The surface this binder covers is a patch of beta strands on PqqD, the peptide chaperone of pyrroloquinoline quinone biosynthesis, here from Gammaproteobacteria. Loops and part of a helix border the strands, and hydrophobic side chains lie among charged ones.

The target sequence: MNVELISSSAVPKFERGVRLKHDRVRERHVVLGPEMLIELNQTGTAIMSEIDGQSNLSEIVHRLAERFEVNPQDINQDVSEFCTTMVMRRVLHT

The starting design, a helical minibinder of 94 residues: MKEEIRRRLEAIIEEAAQKLADWVYGPYNPDPEDYRYAMRLKRRVIRRGFRLIRRLLRGEISGEDVYDYVYNSGAFSGDPEMNRLLERILEEAQ

Co-folded model of the target and the binder:
């Protein structure tokens, strides 16, 4: 892995003009921004729905783990990688 | 040679912009507010994309900068043939 993951204490926030939108026709969520639209699968939707601009990654991981009845350690890497990717794509900032 | 490359890249940018706008507004999403958003998004992508193409052809930026812009927009998500085509055209431009 060549990209450093964002810290578990980082607080991800949507970039200006970026939001989560429900596409009722396709029954999927998308990230919609001024010059982009990214379709999300169920995992991506779950993660992005926890982005509130106030919770750090550790808190987000724990809420997801509780919601899906899994061990936080089992999903921590995947959530961190997803959020790091979203920061690199300028969907989120920390 | 540069003129042909420019036309091909502009066509790809126009297709990307139209695909993104169609996701936002179309027969499946007829909300008038979405129409305005879709038209603004389309104009932004075309304006920025054509500017990046001009900078590329003037040697001010690399093909990677153009590729990343189109890739991160999500226009061709799930379309590996289009992404490969874009890469090949950008290699010809360098």
């Amino acid at each position: 892995m060549n990209v450093e993951l964002i810290s578990s204490s980082a607080v991800p926030k949507f970039e200006r003009g970026v939001r989560l939108k429900h596409d009722r026709v396709r029954e999927r969520h998308v990230v919609l921004g001024p010059e982009m639209l990214i379709e999300l699968n169920q995992t991506g939707t779950a993660i992005m729905s926890e982005i509130d601009g106030q919770s750090n990654l550790s808190e987000i991981v724990h809420r997801l783990a509780e919601r899906f009845e899994v061990n936080p350690q089992d999903i921590n890497q995947d959530v961190s990688e997803f959020c790091t990717t979203m920061v690199m794509r300028r969907v989120l900032h920390t | 040679m540069k003129e042909e490359i420019r036309r091909r890249l502009e066509a790809i940018i126009e297709e990307a912009a139209q695909k993104l706008a169609d996701w936002v507004y179309g027969p499946y999403n007829p909300d008038p507010e979405d129409y305005r958003y879709a038209m603004r998004l389309k104009r932004r992508v075309i304006r920025r994309g054509f500017r990046l193409i001009r900078r590329l052809l003037r040697g001010e930026i690399s093909g990677e900068d153009v590729y990343d812009y189109v890739y991160n927009s999500g226009a061709f998500s799930g379309d590996p043939e289009m992404n490969r085509l874009l890469e090949r055209i950008l290699e010809e431009a360098q």

Every structure here is computed, and every binding outcome is inferred from those models without any measurement. Each mutant is made from, and compared with, the best design so far, called the incumbent.

## Mutant 1: R44A

It would seem that R44A leaves predicted affinity for the target lower. Arg44, in the binder's second helix, rests against Pro34 and Glu35 in a target loop. With alanine, the binder cannot be placed reliably, perhaps because a methyl group has neither the reach nor the charge to engage that acidic loop. The starting design remains the incumbent.

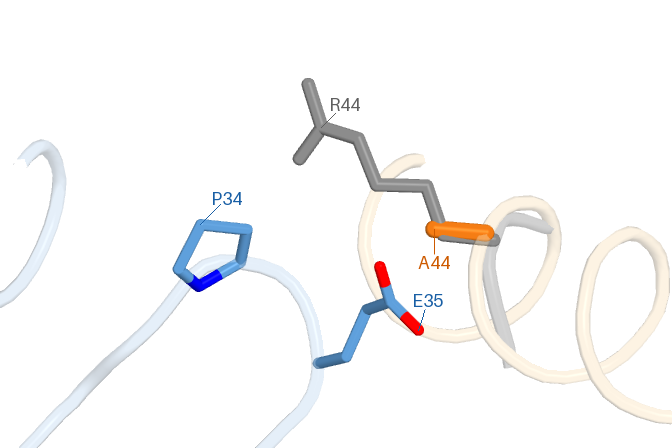
R44A beside target Pro34 and Glu35, with the old side chain in gray, the new one in orange and target residues in blue. The close-ups each come from a single predicted structure, whose polar contacts are dashed; a bond that most other predictions lack is treated as absent in the text.

## Mutant 2: L41I

The L41I variant is predicted to leave this binder far less able to bind the target. Leu41, also in helix 2, touches target Pro34, while the isoleucine version has no dependable bound model. Isoleucine is just as large but branches next to the backbone, which may suit this spot in the helix poorly. Leucine stays.

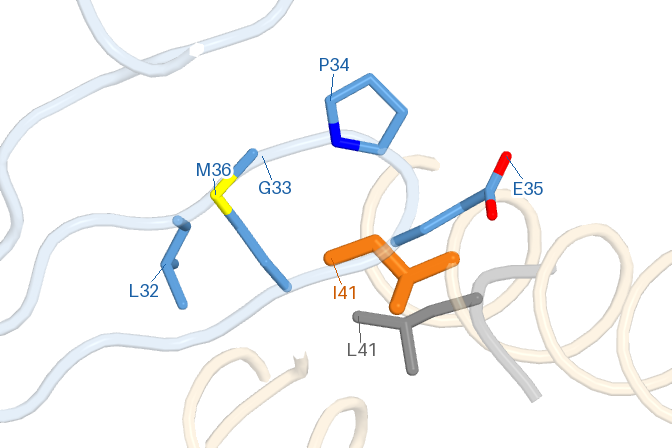
L41I with the target stretch from Leu32 to Met36.

## Mutant 3: W23N

Due to W23N, the modelled interaction is greatly reinforced. In the binder's first helix, Trp23 lies against target Asp23, Arg26, Leu37 and Glu39. Asparagine keeps the Leu37 contact, adds a hydrogen bond to target Arg28, and makes backbone hydrogen bonds with both Arg26 and Arg28.

A small polar amide probably suits this highly charged corner better than a bulky ring does. The W23N design becomes the incumbent.

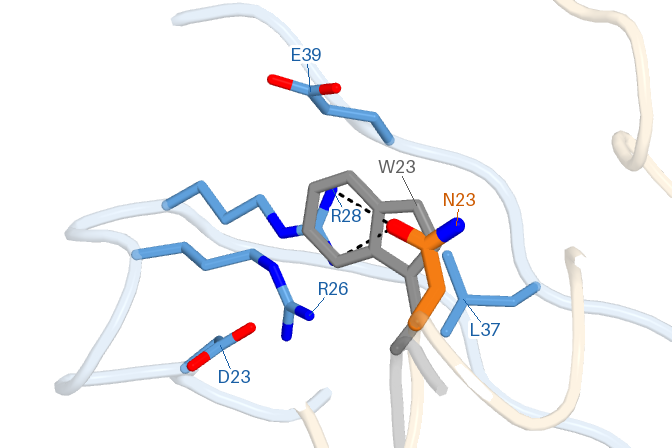
W23N among target Asp23, Arg26, Arg28, Leu37 and Glu39.

## Mutant 4: R48I

Here R48I is examined, and predicted binding is sharply diminished by it. Arg48 in binder helix 2 forms a salt bridge with target Glu35. Short, uncharged isoleucine cannot make that pairing, which may be why no convincing complex emerges. The incumbent keeps its arginine.

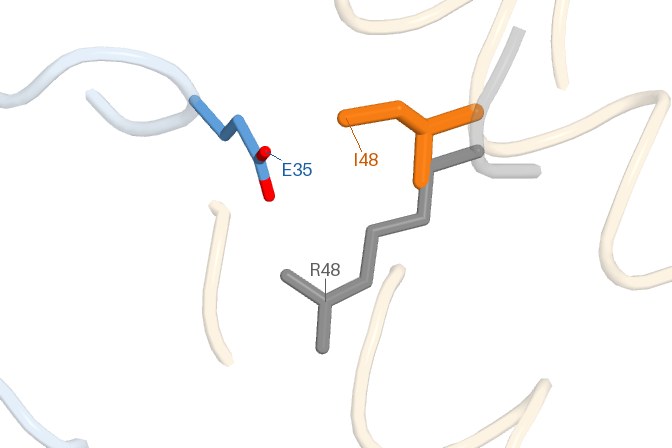
R48I next to target Glu35.

## Mutant 5: L41K

L41K on the binder sends predicted binding far below the incumbent's. Leucine offers target Pro34 a compact hydrophobic surface, whereas lysine leaves the binder's placement uncertain. Taken with the isoleucine result, this suggests that both shape and nonpolar character matter here. The mutation is dropped.

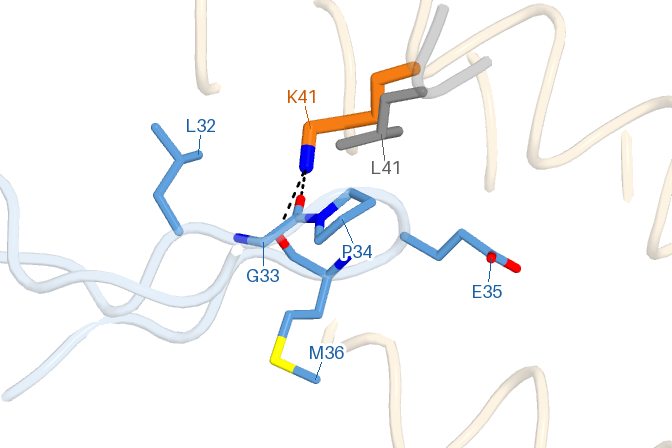
L41K alongside target Leu32, Gly33, Pro34, Glu35 and Met36.

## Mutant 6: R44F

Incorporating R44F is expected to reduce affinity severely. A rigid, neutral ring replaces the arginine lying along target Pro34 and Glu35, and the model finds no trustworthy binding arrangement. Bulk alone apparently cannot stand in for a flexible, positive side chain, so Arg44 remains.

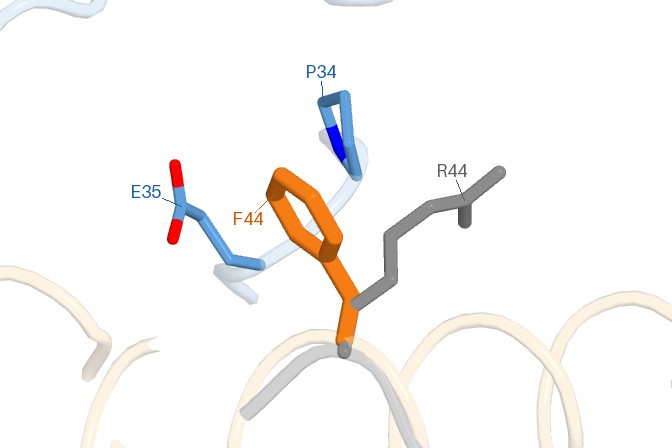
R44F near Pro34 and Glu35 of the target.

## Mutant 7: D34Y

It would seem that D34Y leaves computed affinity much lower. Asp34 in binder helix 2 makes a salt bridge with Lys21 on a target strand. Tyrosine still touches that lysine but offers no opposite charge, and the packing looks like poor compensation. Aspartate is retained.

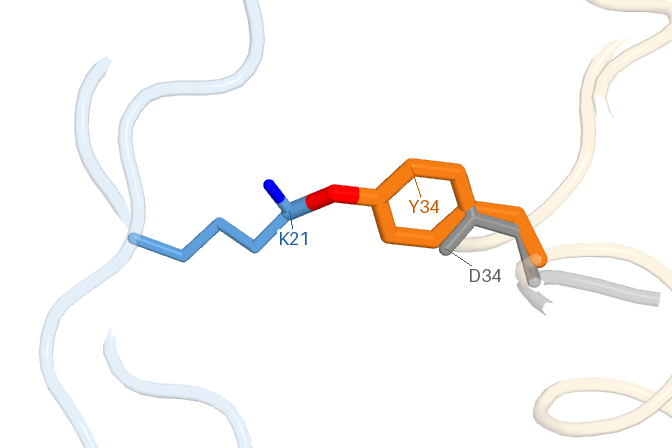
D34Y with target Lys21.

## Mutant 8: R44V

The R44V variant is predicted to leave the binder much less able to hold the target. Arginine's contacts with target Pro34 and Glu35 give way to an unreliable model. Valine is short, neutral and poorly suited to helices, and any of these traits could contribute. The incumbent is unchanged.

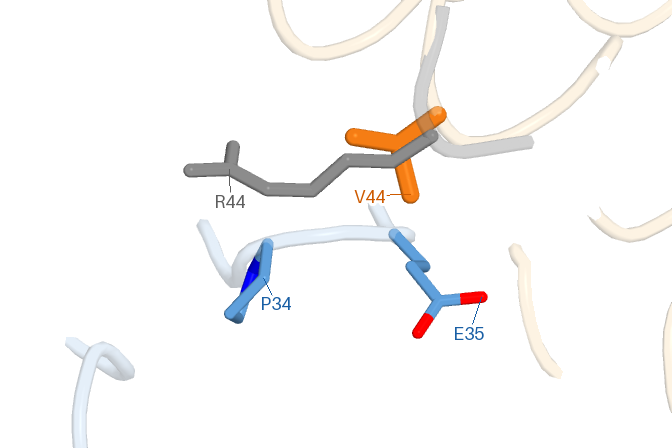
R44V by the target loop residues Pro34 and Glu35.

## Mutant 9: S73P

Due to S73P, the predicted interaction is badly undermined. Ser73, in the binder's third helix, shares a backbone-to-backbone hydrogen bond with target Leu37, and the proline mutant has no well-defined position on the target. Proline lacks an amide hydrogen and restricts the main chain, so it plausibly disrupts that bond or the geometry around it. Serine stays.

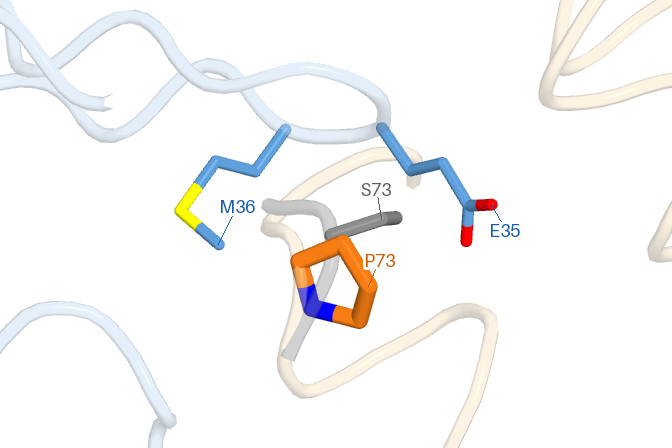
S73P with target Glu35 and Met36.

## Mutant 10: N72R

Here the mutation is N72R, and modelled binding is essentially unaffected. Asn72 in binder helix 3 leans on target Arg89. Arginine preserves that contact and also reaches target Arg90, bringing two positive charges close together. Extra packing and repulsion may roughly cancel, and the incumbent keeps Asn72.

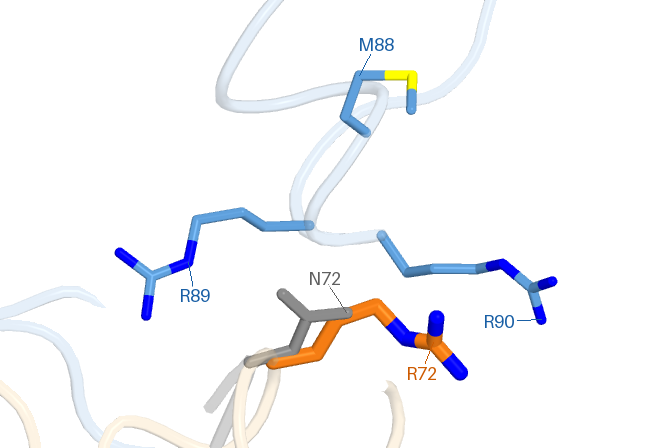
N72R beside target Met88, Arg89 and Arg90.

## Mutant 11: Y69K

With Y69K on the binder, predicted binding is steeply down against the incumbent. Tyr69 in helix 3 both presses against target Glu35 and hydrogen-bonds to it. Lysine might look like a natural partner for glutamate, yet it yields no credible complex. The ring and hydroxyl probably supply a fit that charge alone cannot, and tyrosine is kept.

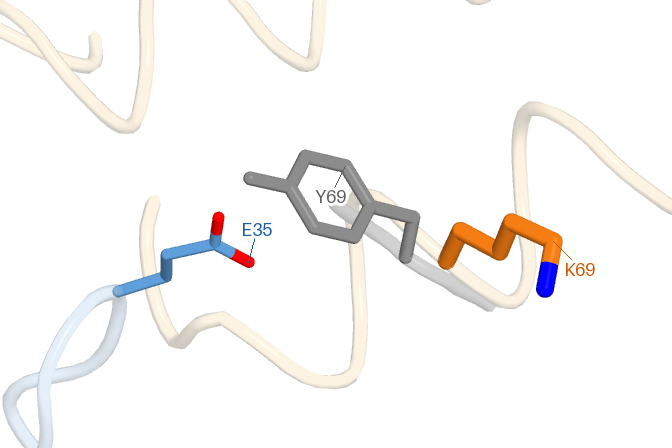
Y69K near target Glu35.

## Mutant 12: R44E

Incorporating R44E is expected to cut affinity greatly. Where arginine lies against target Pro34 and Glu35, glutamate puts a negative charge close to that of Glu35. Binder Leu41 also loses touch with target Pro34. Repulsion is a likely contributor, on top of the loss of arginine's packing. The mutation is set aside.

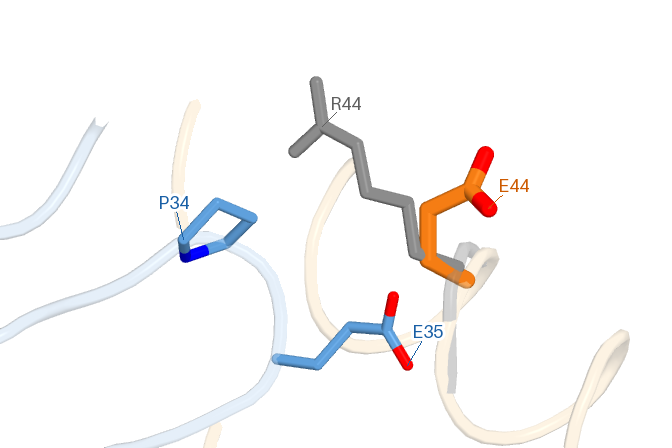
R44E with target Pro34 and Glu35.

## Mutant 13: R44Y

It would seem that R44Y leaves predicted affinity far lower. No reliable complex shows whether tyrosine can take over the contacts with target Pro34 and Glu35. Small, branched, aromatic and acidic replacements have all fared worse, suggesting that this position benefits from arginine's combination of length and positive charge. The incumbent stands.

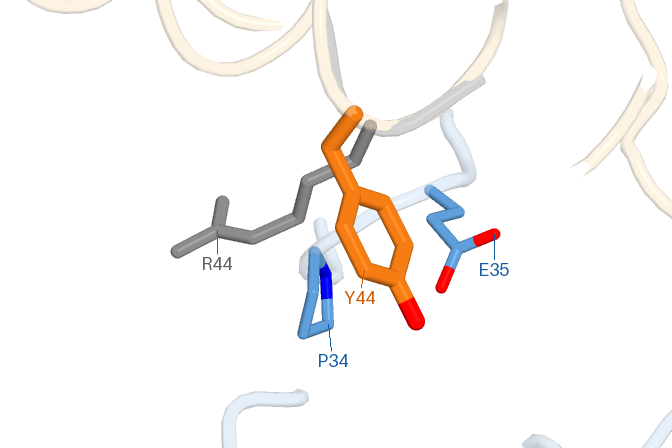
R44Y laid onto the earlier design's pose, beside target Pro34 and Glu35.

## Mutant 14: Y28I

The Y28I variant is predicted to leave the binder about as able to bind as before. Tyr28, in a binder loop, only grazes target Val25, while isoleucine settles against it. The closer hydrophobic contact brings no clear gain, for reasons the contacts do not reveal. Tyr28 stays.

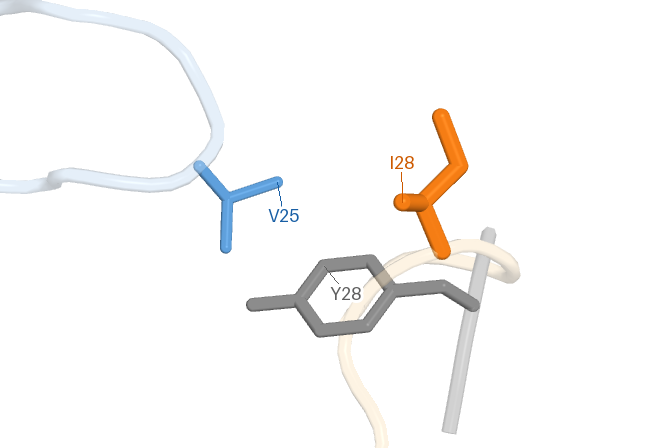
Y28I next to target Val25.

## Mutant 15: V24L

Due to V24L, the computed interaction is reinforced. Val24 in binder helix 1 scarcely reaches target Leu32 and Leu37. Leucine, one carbon larger, fits against both and against target Lys21, and gains a backbone hydrogen bond with target Arg26.

Fuller coverage of the hydrophobic strand surface seems to outweigh one loss elsewhere, the contact between binder Leu41 and target Pro34. V24L joins W23N in the incumbent.

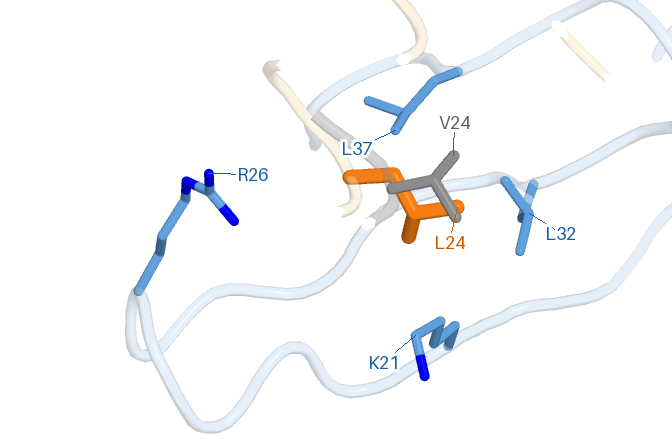
V24L among target Lys21, Arg26, Leu32 and Leu37.

## Mutant 16: S77D

Here S77D is examined, and predicted binding is enhanced by it. Ser77, in the loop after the binder's third helix, only brushes target Arg89. Aspartate turns that passing contact into a salt bridge, the likely source of the gain. S77D is carried forward with W23N and V24L.

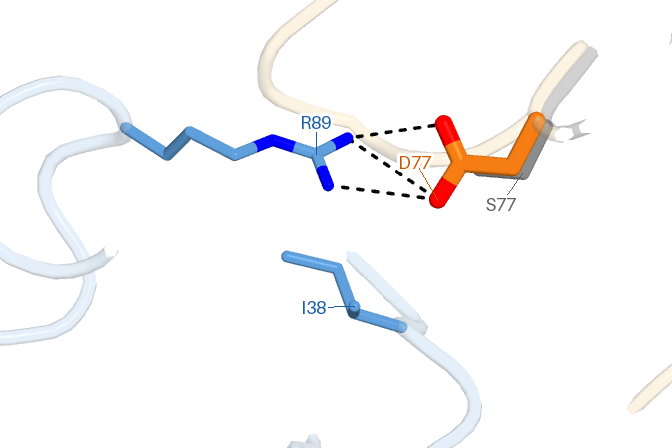
S77D with target Ile38 and Arg89.

## Mutant 17: N23D

N23D on the binder takes predicted binding far below that of the incumbent. Asn23 now hydrogen-bonds with target Glu39 as well as Arg26 and Arg28, and still touches target Leu37. Aspartate has almost the same shape, yet leaves the complex unresolved. Its side chain cannot donate a hydrogen bond and may repel Glu39, which would explain the preference for an amide. Asparagine is kept.

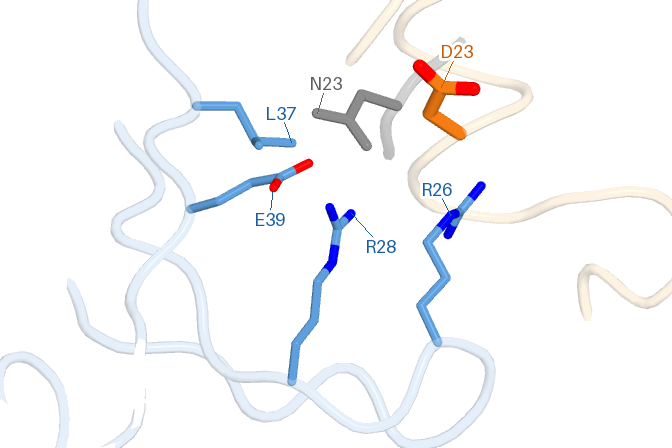
N23D laid onto the earlier design's pose, with target Arg26, Arg28, Leu37 and Glu39.

## The best design

The best design overall carries W23N, V24L and S77D. It is predicted to bind far better than the starting design, and its interface is modelled with confidence.

Its sequence: MKEEIRRRLEAIIEEAAQKLADNLYGPYNPDPEDYRYAMRLKRRVIRRGFRLIRRLLRGEISGEDVYDYVYNSGAFDGDPEMNRLLERILEEAQ

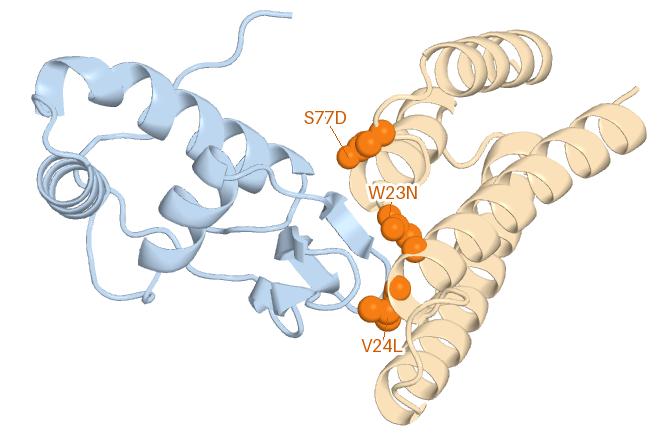
The whole final complex, with the target in pale blue, the binder in pale orange and the side chains changed by W23N, V24L and S77D as orange spheres.

## What this target wants

The predictions favor a binder that surrounds target Glu35 with Arg44, Arg48 and Tyr69, which together supply packing, a salt bridge and a hydrogen bond. They also favor aspartates at binder positions 34 and 77, paired with target Lys21 and Arg89 respectively.

Over the strands, the models prefer a small neutral amide at binder position 23 and a leucine at 24, long enough to reach target Leu32 and Leu37. Binder Leu20 and Tyr37 also cover these leucines, though neither is varied here. Position 73 should preserve its backbone hydrogen bond to target Leu37. Leucine is preferred at binder position 41, but its contact with target Pro34 is absent from the best design, so the reason may lie in the binder's own structure.

The predictions argue against trading away the Glu35 partners or the Asp34 salt bridge, and against placing an acid beside target Glu35 or Glu39. On the binder, they also disfavor tryptophan at 23, isoleucine or lysine at 41, and proline at 73. Binder positions 28 and 72 look more forgiving, each tolerating the one substitution tried.